Engineer: The target is a DUF1474 family protein from Macrococcus, possibly a single domain of it: MKNEDVIQYIEAVQMKLRAVSQQSYTHLDGIDKALETEWVKENGLALYLMHEFKQDSYITNIVISDIIKDVQSLKEIITNNKKVDSEQLPHRHTTD

The starting design is an 86-residue minibinder: GRRERRREIAALRARIAEQQAQLRELRAKSKDPDLREETTDALLFGGLLIDAIDASGTFNDDEEIVVLRAIVKHFSEVIARLEAAA

A model of the two together, with the target as the first chain:
């Protein structure tokens, strides 16, 4: 599998992760709105449940954000390996 | 008992599913933008509450019944408003 194909595959994974991240933030926005709505606030169990759900969703968002950073780091490592391999050959100053 | 509570939960969940379908149908027919927004919010918040119940490890059957009944009540109120405006 060529490096260009691997990079394209990683970029497809990045697109999926960004979509999941956006859905997760939209989900949190919905939870925040529910916490302010009268018929949810009037039911103490519903309100407690939404607070618990918010905390769990927030932790999930942090994990997704860290995964996105890790995938970006992997992409950069693969790019550096291409540059390192190129630099093992006799080097001419015309590439500066 | 426990069997009776489980039967009530199943009945409430089935009724909520029917109300969700009814809400979507009535919303599609409604020309009132405020009622359409209210219906969208009800569907969203009701769905989030169900998702939260399903994700929770600590809710017992009595607690679930309380929340499911609240959803049914609110959906019924929104349905009534949509039907009155039709």
């Amino acid at each position: 599998m060529k490096n260009e194909d691997v990079i394209q595959y990683i970029e497809a994974v990045q697109m999926k992760l960004r979509a999941v991240s956006q859905q997760s933030y939209t989900h949190l926005d919905g939870i925040d709105k529910a916490l302010e709505t009268e018929w949810v606030k009037e039911n103490g169990l519903a309100l407690y449940l939404m607070h618990e759900f918010k905390q769990d969703s927030y932790i999930t968002n942090i994990v997704i954000s860290d995964i996105i950073k890790d995938v970006q780091s992997l992409k950069e490592i693969i790019t550096n390996n291409k540059k390192v391999d190129s630099e093992q050959l006799p080097h001419r100053h015309t590439t500066d | 008992g426990r069997r009776e509570r489980r039967r009530e939960i199943a009945a409430l969940r089935a009724r909520i599913a029917e109300q969700q379908a009814q809400l979507r149908e009535l919303r599609a027919k409604s020309k009132d933008p405020d009622l359409r927004e209210e219906t969208t919010d009800a569907l969203l918040f009701g769905g989030l509450l169900i998702d939260a119940i399903d994700a929770s490890g600590t809710f017992n059957d009595d607690e679930e019944i309380v929340v499911l009944r609240a959803i049914v009540k609110h959906f019924s109120e929104v349905i009534a408003r949509l039907e009155a405006a039709a």

Where do they meet?

Analyst: At a mostly helical target site, where hydrophobic Trp39, Leu45, Leu49, Met50 and Phe53 lie alongside polar Lys33 and Asn43. The binder covers it with helices 2 and 3 and their connecting loop. Every structure and outcome here is computed, not measured.

Engineer: Does H74Y favour or disfavour binding?

Analyst: It strongly disfavours predicted binding. His74, on binder helix 3, rests against target Trp39 and hydrogen-bonds to it. With tyrosine no reliable complex emerges, perhaps because the longer ring cannot preserve that geometry.

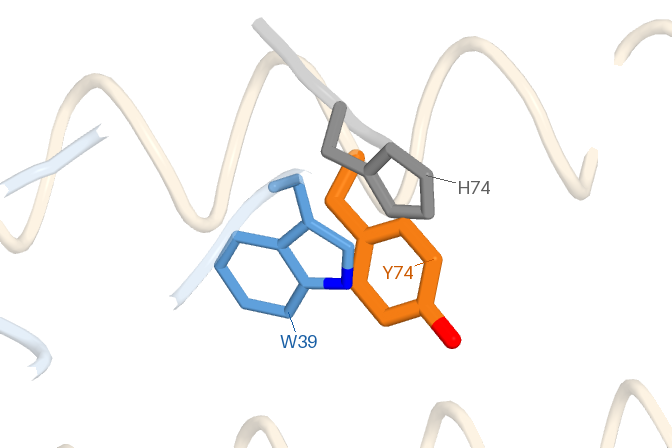
H74Y beside target Trp39, with the old side chain gray, the new one orange and the target blue. Throughout, dashed lines are the polar contacts of just the one model drawn; only those that persist from model to model count as bonds in the text.

Engineer: Is A70H at least as good as the start?

Analyst: Yes, it is predicted to surpass it and becomes the working design. Ala70, on binder helix 3, only grazes target Trp39 and Asn43. Histidine lies against both and target Glu42, and hydrogen-bonds to the Trp39 backbone, apparently filling a partly polar gap.

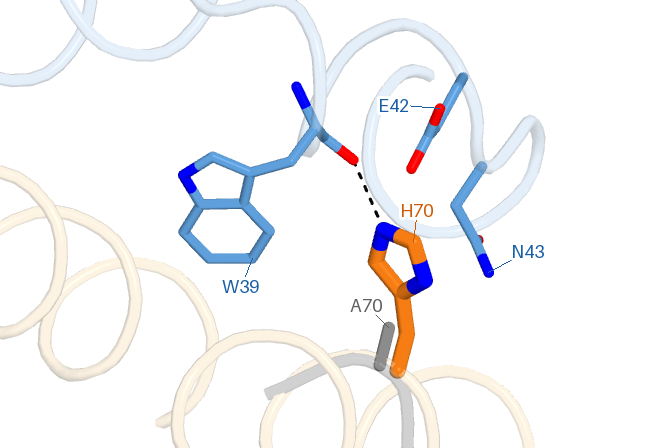
A70H with target Trp39, Glu42 and Asn43.

Engineer: Is V66N a gain-of-binding variant?

Analyst: Yes, it gains predicted binding and is kept. On binder helix 3, asparagine retains valine's contact with target Leu45, while its amide adds a hydrogen bond to target Asn43, a likely source of the gain. Binder Ala55 also meets target Phe53.

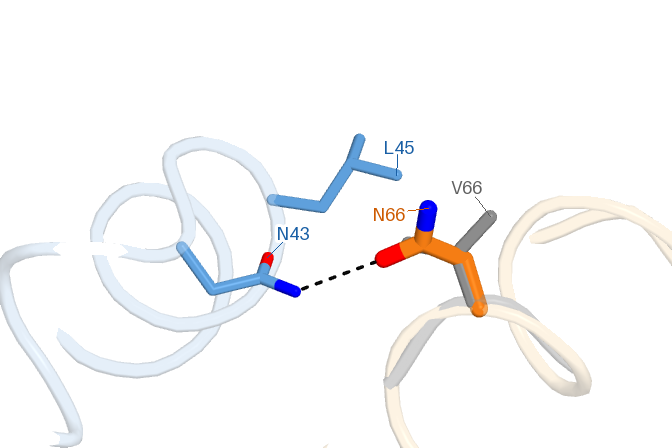
V66N with target Asn43 and Leu45.

Engineer: Would ordering V67A give me a better binder?

Analyst: No, a far worse one is expected. Val67, on binder helix 3, nestles against target Leu45 and Ala46. Alanine leaves the binder without a dependable placement, suggesting that this hydrophobic bulk is needed.

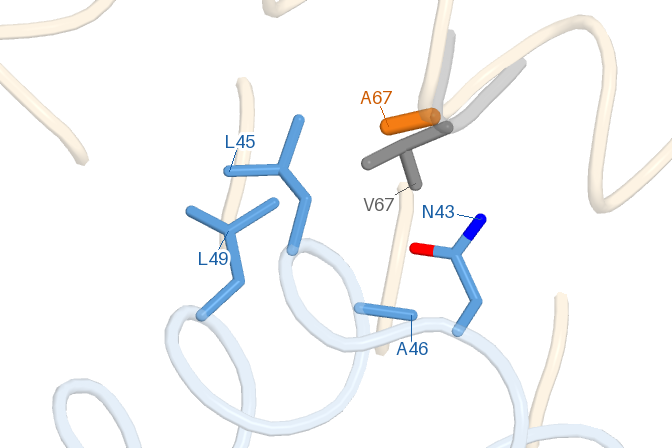
V67A with target Asn43, Leu45, Ala46 and Leu49.

Engineer: How does E63I with H70K affect binding?

Analyst: The pair strongly disfavours modelled binding. On binder helix 3, Glu63 touches target Leu45 and His70 bonds to target Trp39; the variant has no convincing docked arrangement. Flexible, charged lysine may replace the ring poorly, but either mutation could be responsible.

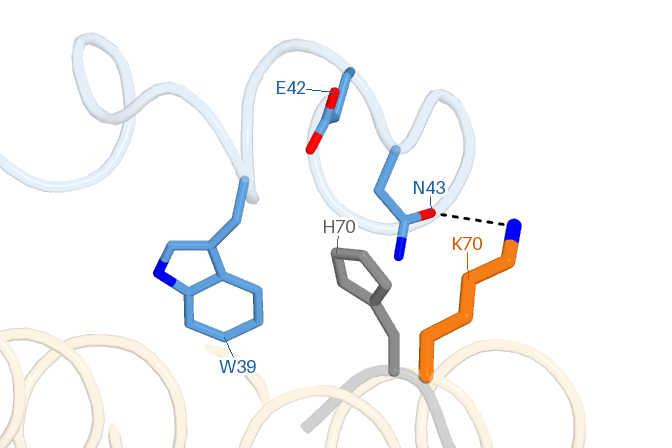
H70K with target Trp39, Glu42 and Asn43.

Engineer: Does R36K with F45I measure up to the working design?

Analyst: Yes, it is predicted to surpass it, and both helix 2 mutations carry forward. Binder position 36 has no lasting target contact either way. Ile45 keeps phenylalanine's contacts with target Ala34, Thr37 and Trp39 but releases Lys33, which now forms a salt bridge with binder Asp41. The smaller side chain may make room for that pairing, though this variant cannot separate the mutations.

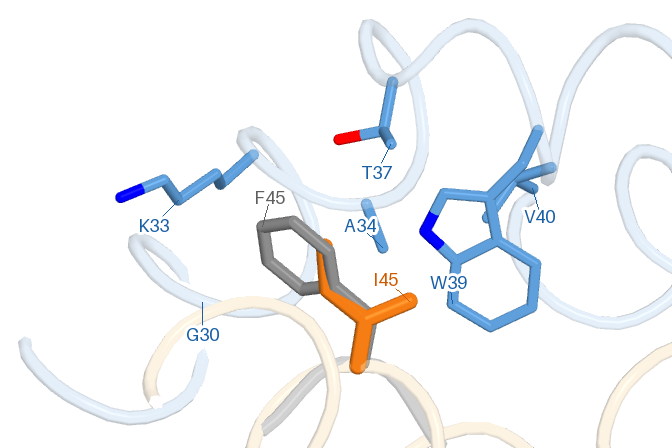
F45I with target Lys33, Ala34, Thr37 and Trp39.

Engineer: Should S30T with F59L count as a gain?

Analyst: No, predicted binding is about unchanged, so neither loop mutation stays. Binder position 30 remains off the interface. Phe59 touches target Leu45 and Leu49, whereas leucine reaches only the latter. Nearby contacts shift too, and the ring seems dispensable here.

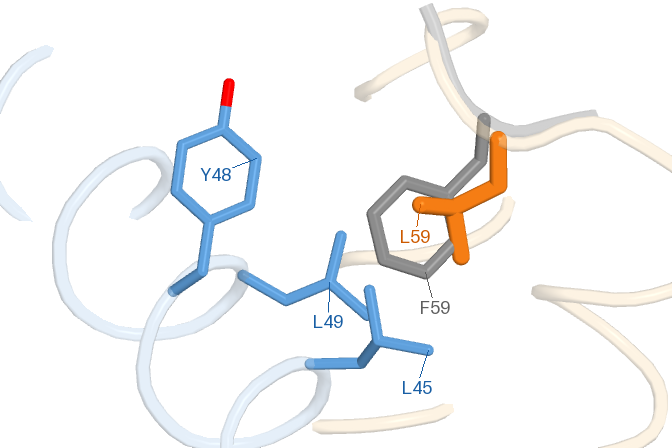
F59L with target Leu45, Tyr48 and Leu49.

Engineer: Would K31S give me a better binder?

Analyst: No, an equivalent one is predicted, and it is not kept. Neither lysine nor serine in this binder loop consistently reaches the target.

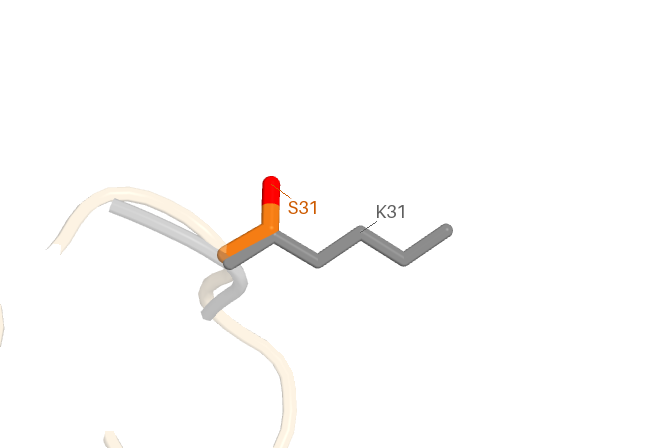
K31S, with no target residue near enough to draw.

Engineer: Does E63M with H70A favour or disfavour binding?

Analyst: Neither, by prediction, so the working design stands. Binder Met63 touches target Leu45 as glutamate does, while Ala70 gives up the backbone hydrogen bond to target Trp39. Binder Phe59 and Ile71 pick up target Tyr48 and Trp39, respectively. Since histidine helps in the earlier variant, compensation is plausible but unproven.

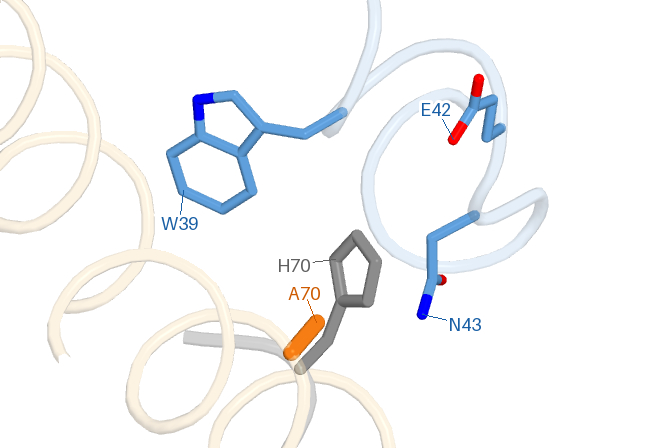
H70A with target Trp39, Glu42 and Asn43.

Engineer: Is R7A at least as good as the working design?

Analyst: Yes, it is a predicted match, though not adopted. Position 7, on binder helix 1, makes no regular target contact with either residue. A hydrogen bond appears between binder Thr58 and target Glu52 without evident benefit.

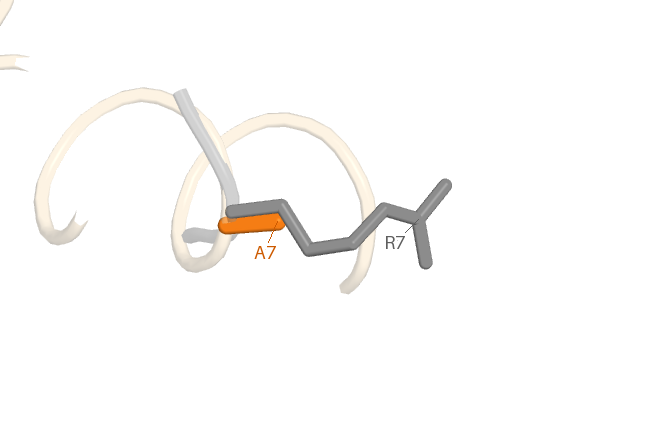
R7A, with no target residue within drawing range.

Engineer: Does R15E gain binding?

Analyst: No, the computed effect is neutral, and arginine stays. This charge reversal on binder helix 1 lies off the interface. Binder Leu48 loses touch with target Met50 at no apparent cost.

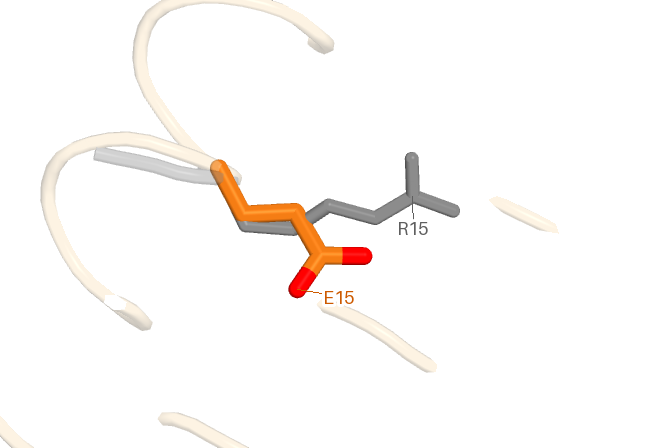
R15E, with no target residue close enough to show.

Engineer: Would ordering D41W with A52F improve on what I have?

Analyst: No, a worse binder is expected. On binder helix 2, Trp41 still touches target Lys33 but cannot form the salt bridge. Ala52 sits against target Leu49 and Phe53; phenylalanine also reaches Ile31 and Met50, while binder Asp51 loses target Phe53. Lost charge pairing, crowding or both could explain it.

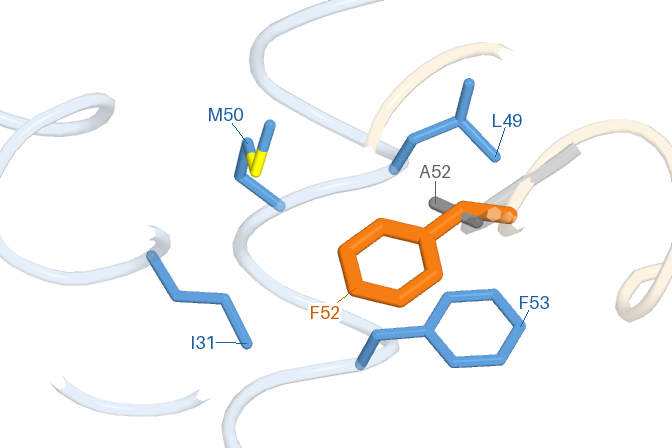
A52F with target Ile31, Leu49, Met50 and Phe53.

Engineer: What does A52I alone do to binding?

Analyst: It strongly disfavours predicted binding. Isoleucine adds target Met50 to alanine's contacts, but binder Asp51 and Ala55 lose target Phe53, and binder Val67 loses target Ala46. The branched side chain probably wedges the helices apart.

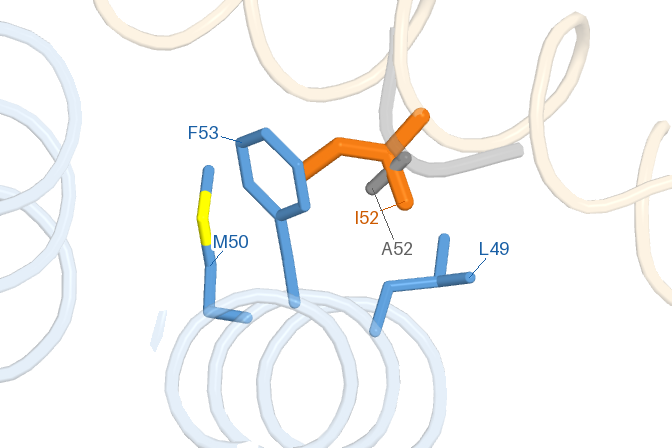
A52I with target Leu49, Met50 and Phe53.

Engineer: Does I45F clear the bar set by the working design?

Analyst: No, it is predicted to fall far short. Binder Ile45 fits against target Ala34, Thr37 and Trp39, and restoring phenylalanine yields no trustworthy complex. That isolates isoleucine's value when binder Lys36 is present. Yet the starting design docks with phenylalanine, so the contacts do not explain so large a drop.

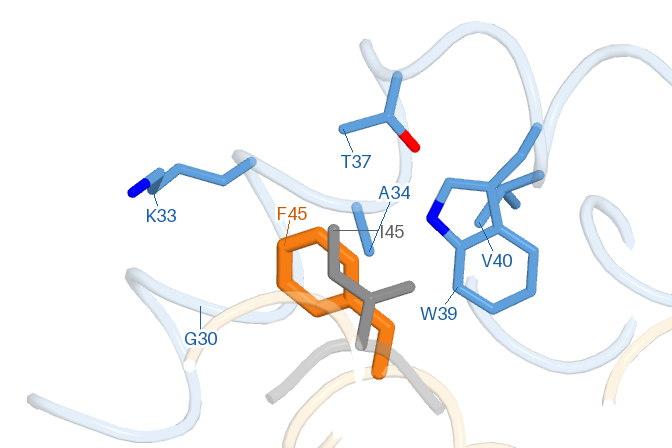
I45F with target Lys33, Ala34, Thr37 and Trp39.

Engineer: Is A42M with A52M a gain-of-binding variant?

Analyst: No, it loses modelled binding. On binder helix 2, Met42 leans on target Trp39, which alanine only brushes, and Met52 adds target Ile31 and Met50. However, binder Leu48, Asp51 and Ile53 lose target Met50, Phe53 and Leu49, respectively. Crowding at position 52 fits again, though Met42 may contribute.

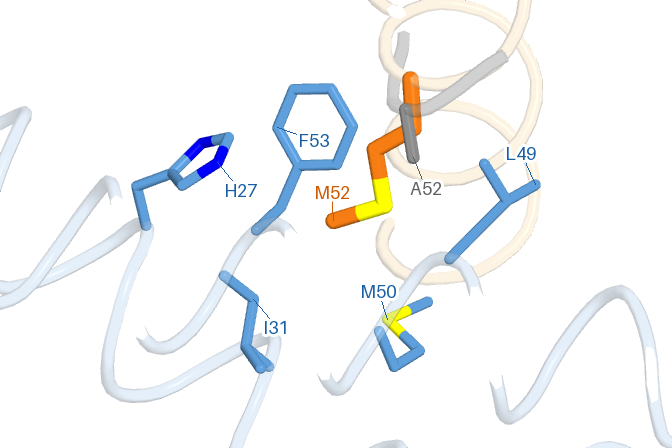
A52M with target Ile31, Leu49, Met50 and Phe53.

Engineer: Would L48K with A52L give me a better binder?

Analyst: No, a worse one is predicted. Leu48, on binder helix 2, covers target Gly30, Ile31 and Met50, whereas lysine meets Met50 and Phe53. Binder Leu52 adds target Met50, but binder Asp51 and Ala55 lose Phe53. Charge on a hydrophobic patch and extra bulk are both plausible causes.

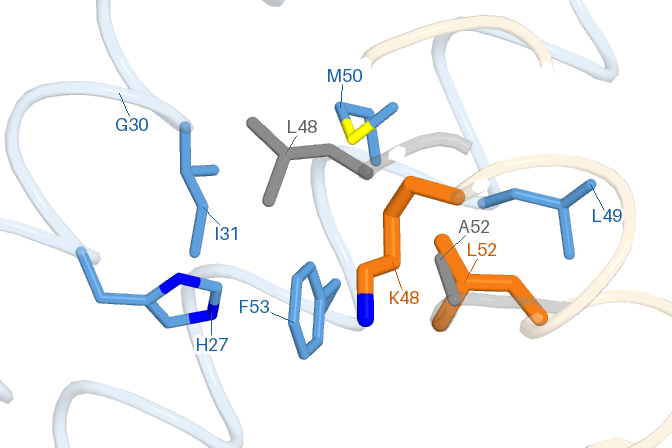
L48K and A52L with target Gly30, Ile31, Leu49, Met50 and Phe53.

Engineer: Which design is best overall?

Analyst: The one carrying R36K, F45I, V66N and A70H, which has a confidently modelled interface and far better predicted binding than the start: GRRERRREIAALRARIAEQQAQLRELRAKSKDPDLKEETTDALLIGGLLIDAIDASGTFNDDEEINVLRHIVKHFSEVIARLEAAA

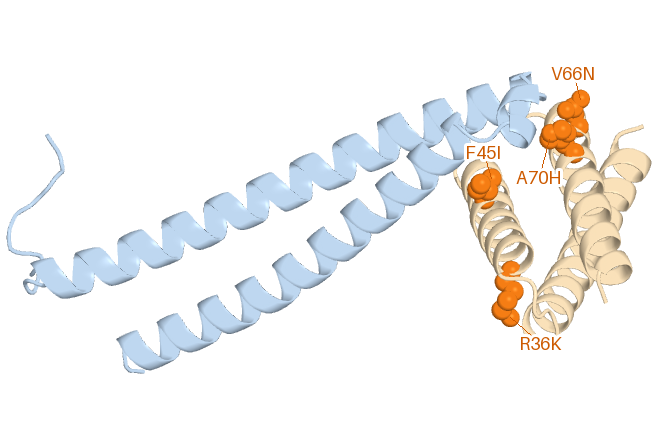
The final complex, with the target pale blue, the binder pale orange and the side chains changed from the start as orange spheres.

Engineer: What does this target want from a binder?

Analyst: The predictions favour a close hydrophobic fit with polar partners at its edges. On binder helix 2, that means aliphatic Ile45 by target Trp39, leucines at 48 and 49 by target Met50, and a small Ala52 against target Leu49 and Phe53. Binder Asp41 pairs with target Lys33, though its contribution is not isolated.

On binder helix 3, they favour valine's bulk at 67 against target Leu45 and Ala46, Asn66 bonding to target Asn43, and histidines at 70 and 74 bonding to target Trp39.

They argue against enlarging binder Ala52, shrinking Val67, putting tyrosine at 74 or restoring phenylalanine at 45. Lysine at 48 or 70 is suspect only from paired mutations, and the single changes away from the interface make little predicted difference.